The target was the Obg domain of GTPase Obg 1 from Anaplasma marginale.

Target sequence: MSFVDEAKIHVKGGKGGDGCVSFRREKFIEFGGPDGGNGGNGGSVIFIASSAVNTLLYFRYNQHIRAENGKAGSGKGKFGAAGRNRVVEVPVGTQLYDEDGNTLIADLNNIGQQYTVAAGGRGGIGNAQYKSSTNRAPTYFTYGTLGEEHCVLLKLKIV

Starting binder sequence: SQDEALDKTMKSNGELADEMYEAYKDKSPDVEEALKVMKEYAENRDKMSRKERRAYIRKHRDLVMKLIEIMMKAWAKANQ

Modelled complex:
Amino acid sequence: MSFVDEAKIHVKGGKGGDGCVSFRREKFIEFGGPDGGNGGNGGSVIFIASSAVNTLLYFRYNQHIRAENGKAGSGKGKFGAAGRNRVVEVPVGTQLYDEDGNTLIADLNNIGQQYTVAAGGRGGIGNAQYKSSTNRAPTYFTYGTLGEEHCVLLKLKIV
Amino acid sequence: SQDEALDKTMKSNGELADEMYEAYKDKSPDVEEALKVMKEYAENRDKMSRKERRAYIRKHRDLVMKLIEIMMKAWAKANQ
Repeated sequence: MSFVDEAKIHVKGGKGGDGCVSFRREKFIEFGGPDGGNGGNGGSVIFIASSAVNTLLYFRYNQHIRAENGKAGSGKGKFGAAGRNRVVEVPVGTQLYDEDGNTLIADLNNIGQQYTVAAGGRGGIGNAQYKSSTNRAPTYFTYGTLGEEHCVLLKLKIV
Repeated sequence: SQDEALDKTMKSNGELADEMYEAYKDKSPDVEEALKVMKEYAENRDKMSRKERRAYIRKHRDLVMKLIEIMMKAWAKANQ
């Protein structure tokens, strides 16, 4: 009987939401100013070592772990909501390796120890923040970035 | 991708296309075409699938970005 469990999983942080391009619509104003809000950050995938969990069985049946995307910005300066983090409890003694099992990435030995396995993407900047002059033609907003994406091997150490 | 940011921009500006045309028509010959594209998008957006919206946005991205630049520059100049 083996007490060492392994699981290969795919982990993806959420995409950041895009920045918004919008302009105010106001009575008696010929050129309404930029008022597009930023996108929200994507959520991260975070493992927490817990004494309440003693097996990697969950990961044999749940091999794709994703955090929530951030929302795009909106007009009137409204920022997009941040994506929710995906927090997963793992046994104390869980080790994370690269896909091939050759490189130790993290060793979660202590109760409450956290490791961000895949960071969320950054929210984009809306045009409200580009009111000041700049030499850079044509960038008046930015897109949200992709979250990190990893394939990792989990090993539970028994001793 | 680029689609989410431009979706909201094209909808919002398309709903105001006639007003924006009057404000910006003298800035570039591209203004009329860009606003016509955005107006058409705003009118049809709710009837389009996500895939159709992405295709429309990609087709007209450069024109839409040019209008965005025109609007930003005009506002900055008016507020100097």

All structures and binding effects described here were predicted by computation rather than measured.

## Round 1: L16Q

L16Q, in the binder's first helix, was strongly favored by the calculation and became the baseline. The starting design could not be placed reliably on the target, whereas Q16 hydrogen-bonded to the backbone of target F23 and rested against R25. Unlike leucine, an amide can pair with exposed loop backbone, which may have helped settle the pose.

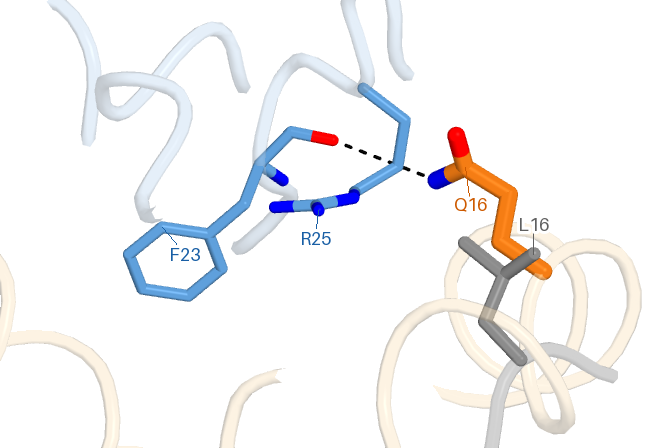
L16Q beside target F23 and R25, with the old side chain gray, the new one orange and target residues blue. These views use one predicted model apiece and draw its polar contacts as dashes; the text goes by what most predictions agree on, which may be fewer bonds.

## Round 2: K8L

The calculation disfavored K8L in helix 1, and lysine stayed. K8 had brushed target C20, A72, G73 and S74, while leucine settled against A72. Closer nonpolar contact apparently did not repay the loss of a flexible, unbranched side chain.

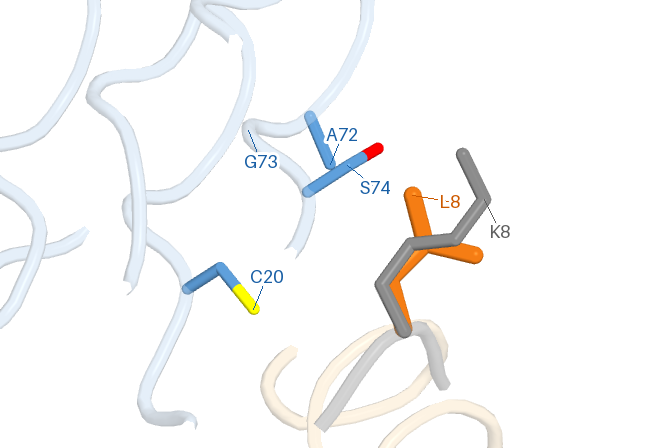
K8L near target C20, A72, G73 and S74.

## Round 3: E19D+Y24W+I68T

E19D+Y24W+I68T was strongly disfavored and was discarded. In the baseline, helix 1 residues E19 and Y24 grazed target R25 and leaned on F31, respectively, while I68 in helix 3 lay against target V21 and Y140. The variant had no dependable pose. Small, polar threonine may have undermined nonpolar packing, although no substitution was isolated.

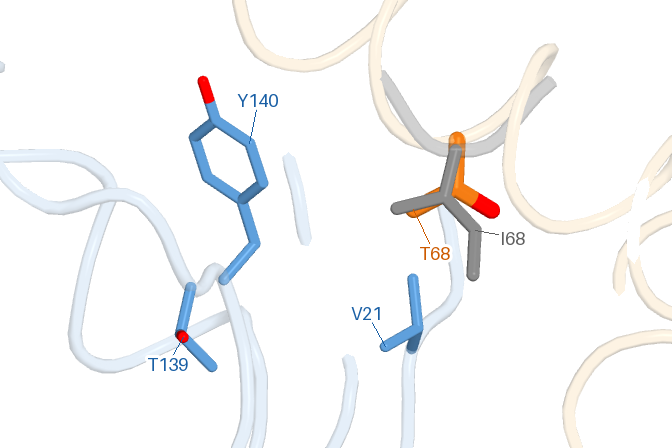
I68T with target V21, T139 and Y140.

## Round 4: N13Q+E19D+K27A

The calculation strongly disfavored N13Q+E19D+K27A, all in helix 1, so the baseline stood. N13 had hydrogen-bonded to the backbone of target V21; the longer glutamine bonded instead to S22 and the F23 backbone. Binder D19 met target R25 as Q16 lost it, A27 gave up lysine's contact with target F31, and binder L6 left target F141. These losses may have outweighed the new bonds.

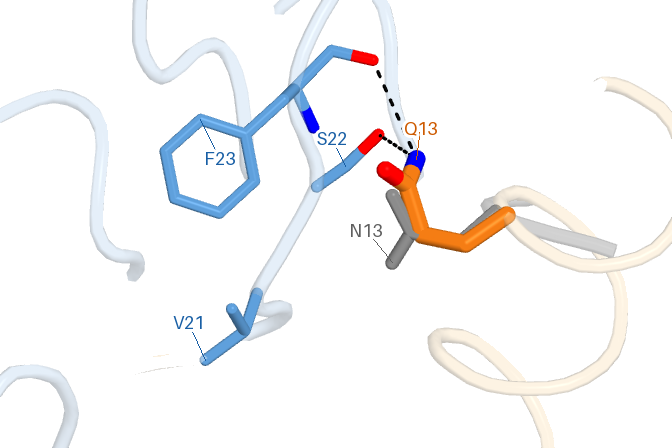
N13Q alongside target V21, S22 and F23.

## Round 5: N13Y+M72F+W75N

N13Y+M72F+W75N was dropped after being strongly disfavored. Besides the N13 hydrogen bond, it disturbed helix 3, where M72 had fitted against target F23, N127 and Y140, and W75 against target G33 and P34. No reliable pose remained. Crowding by the new rings and loss of tryptophan's broad face were both plausible causes.

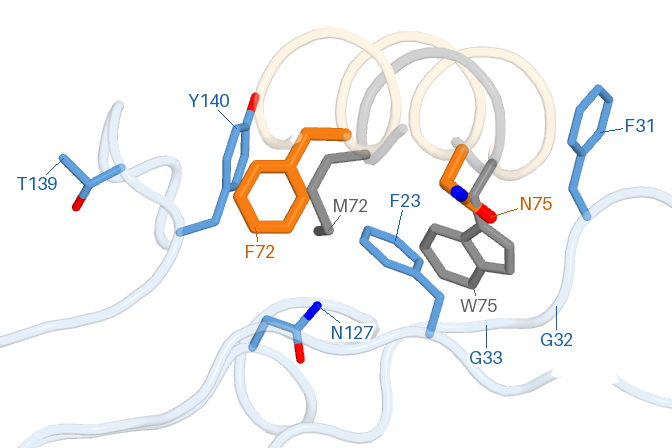
M72F+W75N laid onto the earlier pose, near target F23, G33, N127 and Y140.

## Round 6: S1Y+M20F

The calculation was indifferent to S1Y+M20F, which was not retained. At the binder's N-terminus, tyrosine exchanged serine's faint contacts with target K15 and D18 for packing against Y143. F20 in helix 1 met target F23 and R25, as methionine had. Gains at binder K8 perhaps offset the contacts lost by binder I68 and A78.

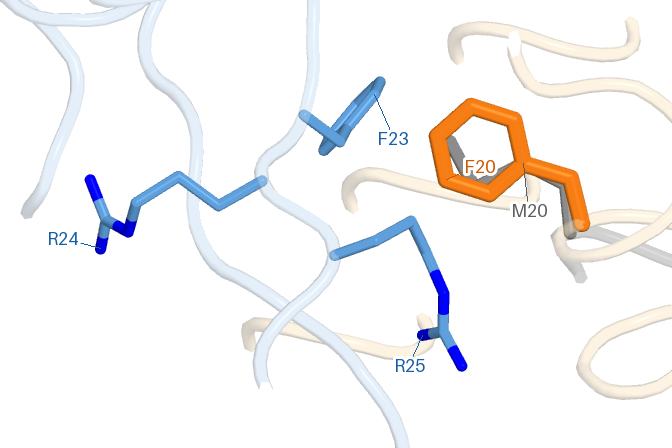
M20F next to target F23, R24 and R25.

## Round 7: Q2E

Q2E, in the binder's N-terminal loop, was disfavored by the calculation and set aside. Both side chains lay against target Y143, so the contacts did not explain the result. Partly shielding a charge from water may have carried a cost.

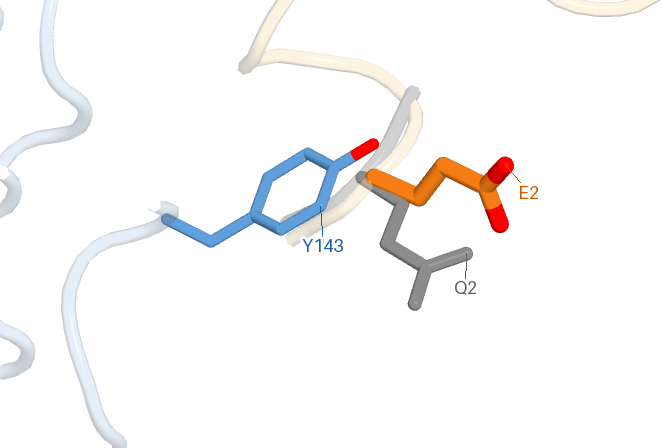
Q2E beside target Y143.

## Round 8: A5G

The calculation favored A5G in helix 1, and it joined the baseline. Alanine had rested against target D18 and Y143; glycine instead hydrogen-bonded to D18 through its backbone, and binder K8 gained packing against target G73. Glycine usually destabilizes helices, but removing the methyl group perhaps allowed a closer approach.

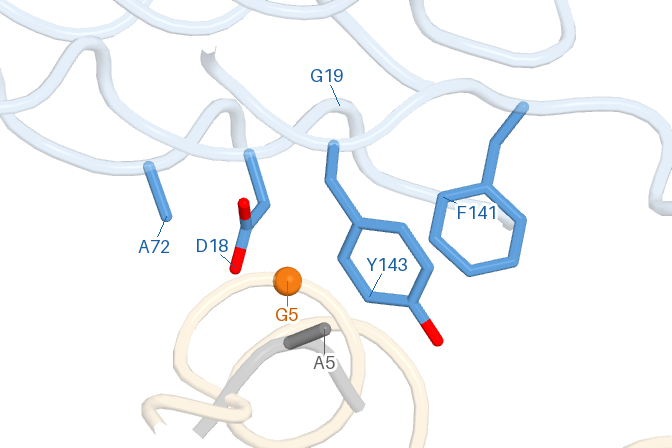
A5G among target D18, G19, A72, F141 and Y143.

## Round 9: E19N

E19N in helix 1 was disfavored, leaving glutamate in place. Either residue only grazed target R25, and binder A23 gained contact with target F31. Losing a longer-range attraction between glutamate and arginine was a possible explanation.

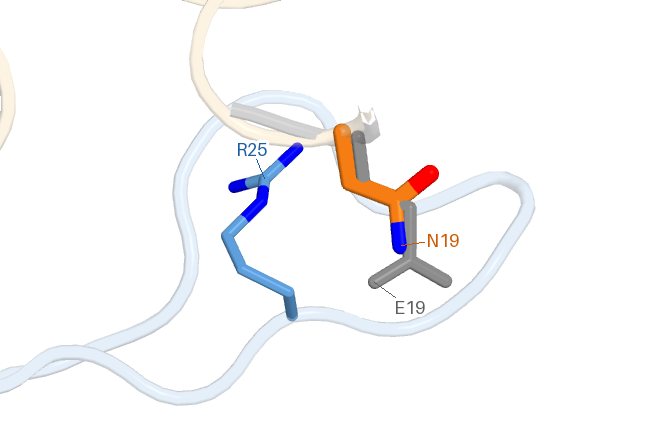
E19N near target R25.

## Round 10: N13L+M65Q+A76E

Favored by the calculation, N13L+M65Q+A76E became the baseline. In helix 3, M65 had leaned on target F141, whereas Q65 lay against T139 and hydrogen-bonded to its backbone. E76 lightly reached target Y130 and Y140, where alanine had made no lasting contact.

L13 surrendered the bond to target V21 and only skimmed F23. Binder R61 also lost its bond to target Y143, and binder K8 and M20 lost packing. The Q65 bond may have compensated, but its contribution was not isolated.

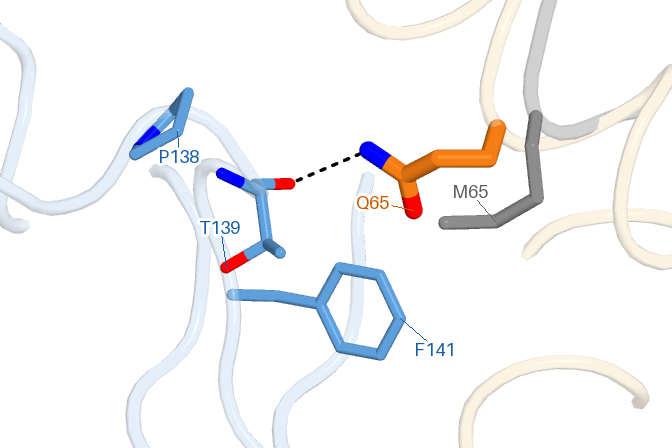
M65Q with target P138, T139 and F141.

## Round 11: K8M

K8M was neither favored nor disfavored, and the baseline was kept. Lysine by now hydrogen-bonded to target S74, while methionine merely brushed C20, A72, G73 and S74. That bond therefore seemed to contribute little.

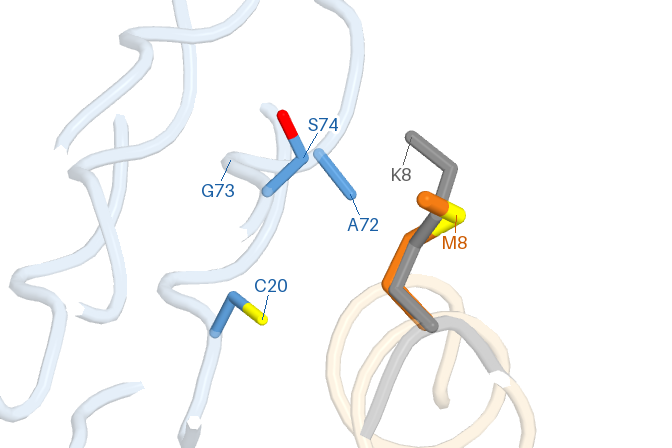
K8M beside target C20, A72, G73 and S74.

## Round 12: M72Y

The calculation strongly disfavored M72Y, and methionine remained. M72 had nestled among target F23, P34, N127 and Y140. Tyrosine kept F23 and Y140 and bonded to the target Y130 backbone, but lost P34 and N127. Binder K8, Q16 and E69 also lost contacts, despite gains at S12 and M20. A rigid ring probably suited this site less well than a pliable chain.

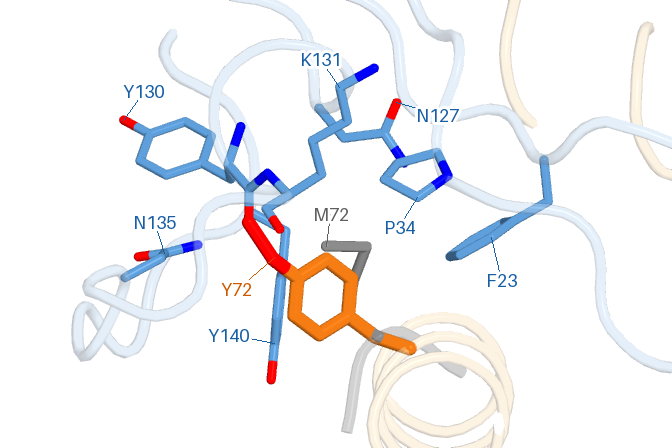
M72Y among target F23, P34, N127, Y130 and Y140.

## Round 13: K8Q+M20F

K8Q+M20F was favored by the calculation and carried forward. Q8 traded the bond to target S74 for packing against C20, and F20 firmed up methionine's slight contact with target F23, plausibly through ring-to-ring packing. Binder E76 also gained a salt bridge with target R136. M20F had been part of a neutral pair in round 6, so its value may have depended on context.

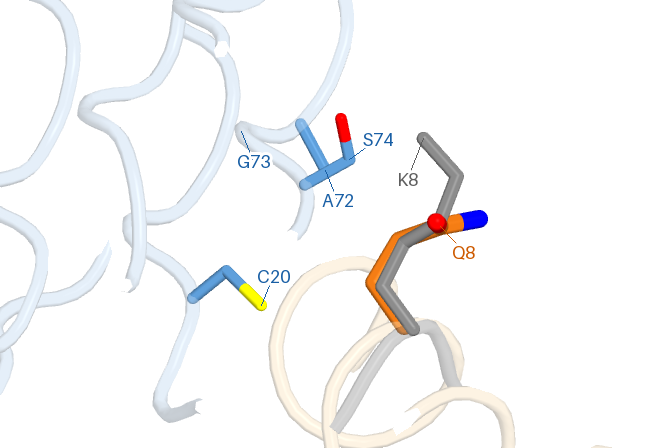
K8Q with target C20, A72, G73 and S74.

## Round 14: Y24K+K27N

The helix 1 pair Y24K+K27N was disfavored and not adopted. Both original residues had lain against target F31; K24 only grazed target E30, and N27 made no lasting contact. Binder L13, E15 and Q16 gained contacts, but apparently these did not make up for the packing lost at F31.

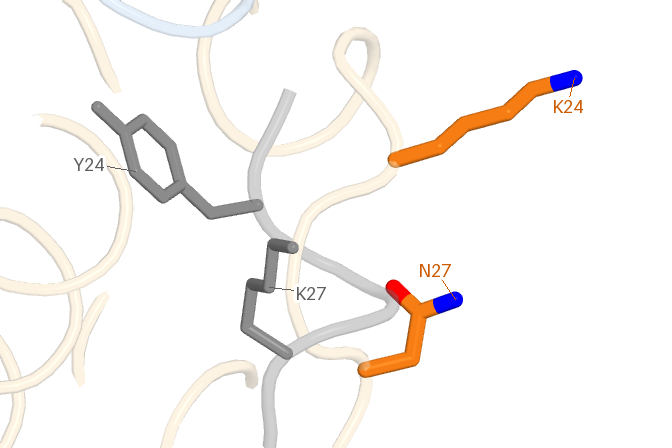
Y24K+K27N with the old binder laid onto the new pose and no target residue close enough to draw.

## Round 15: S12N

S12N in helix 1 made no appreciable difference to the calculation, so serine stayed. S12 had skimmed target S22, and asparagine extended equally faint contact to C20, S74 and G75. Neither appeared to engage these loops firmly.

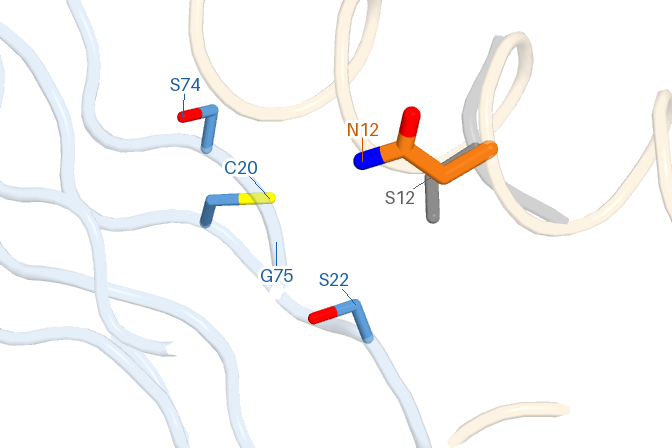
S12N near target C20, S22, S74 and G75.

## Round 16: K73R+A74R+E76T

The calculation disfavored K73R+A74R+E76T in helix 3, and the baseline held. R73 lost lysine's light touch on target Y140, while R74 met target F31 as alanine had. T76 lay against target S133 in place of the salt bridge to R136, a plausible but unisolated cause. Elsewhere, binder K25 engaged target E30, and binder K27 left F31.

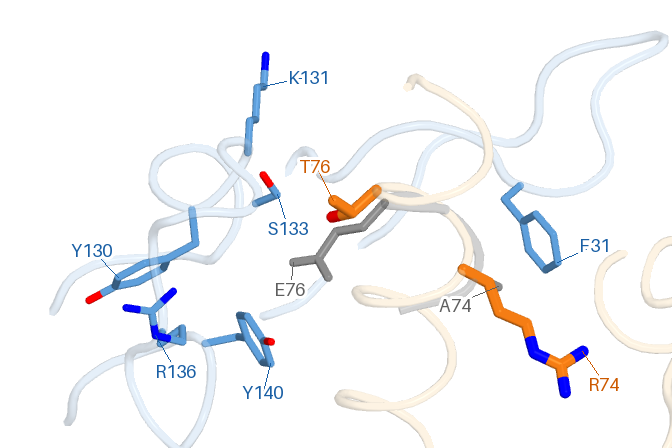
A74R+E76T with target F31, S133, R136 and Y140.

## Round 17: E4D+M72Y

E4D+M72Y was disfavored by the calculation and not kept. In helix 1, D4 preserved glutamate's backbone bond to target D18 and added contacts, including a salt bridge to target K15, but brought its negative charge close to D18. Y72 retained methionine's packing partners and bonded to the target N127 backbone. However, binder Q8 lost its packing, Q65 its hydrogen bond and E76 its salt bridge, suggesting that local gains strained the wider fit.

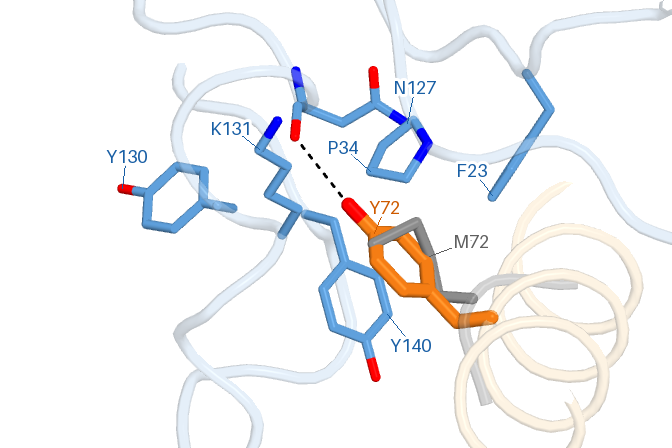
M72Y beside target F23, P34, N127 and Y140.

## The resulting design

The best design came from round 13 and carried A5G+K8Q+N13L+L16Q+M20F+M65Q+A76E. The calculation strongly favored it over the start, and its interface was predicted with confidence.

Final binder sequence: SQDEGLDQTMKSLGEQADEFYEAYKDKSPDVEEALKVMKEYAENRDKMSRKERRAYIRKHRDLVQKLIEIMMKAWEKANQ

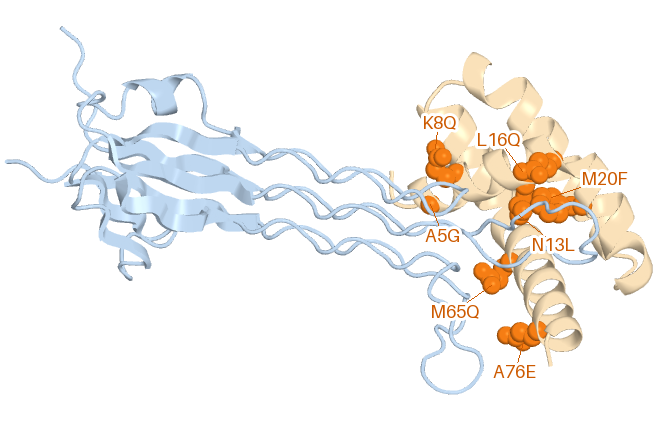
The final complex, with the target pale blue, the binder pale orange and side chains that differ from the start as orange spheres.

The predictions favored a binder that laid helices 1 and 3 across the target's loops and covered their nonpolar surfaces. Binder F20, M71 and a flexible M72 gathered around target F23, while I68 covered target V21 and Y140. Binder Y24, K27, A74, W75 and A78 surrounded target F31, with the broad W75 ring also reaching G33 and P34.

Around this packing, the favored designs offered polar partners: the backbone of E4 and a minimal G5 for target D18, T9 and Q65 for the backbone of target V21 and T139, and an acidic E76 for target R136. Glutamine was preferred to leucine at binder position 16, although its early contacts did not persist in the final model. Q8, L13, F20, Q65 and E76 were supported only in combinations.

The predictions argued against tyrosine at binder position 72, leucine at 8, glutamate at 2 and asparagine at 19. They also disfavored combinations that removed Y24, K27, I68, W75 or E76. An added hydrogen bond was no assurance of better predicted binding when established contacts gave way elsewhere.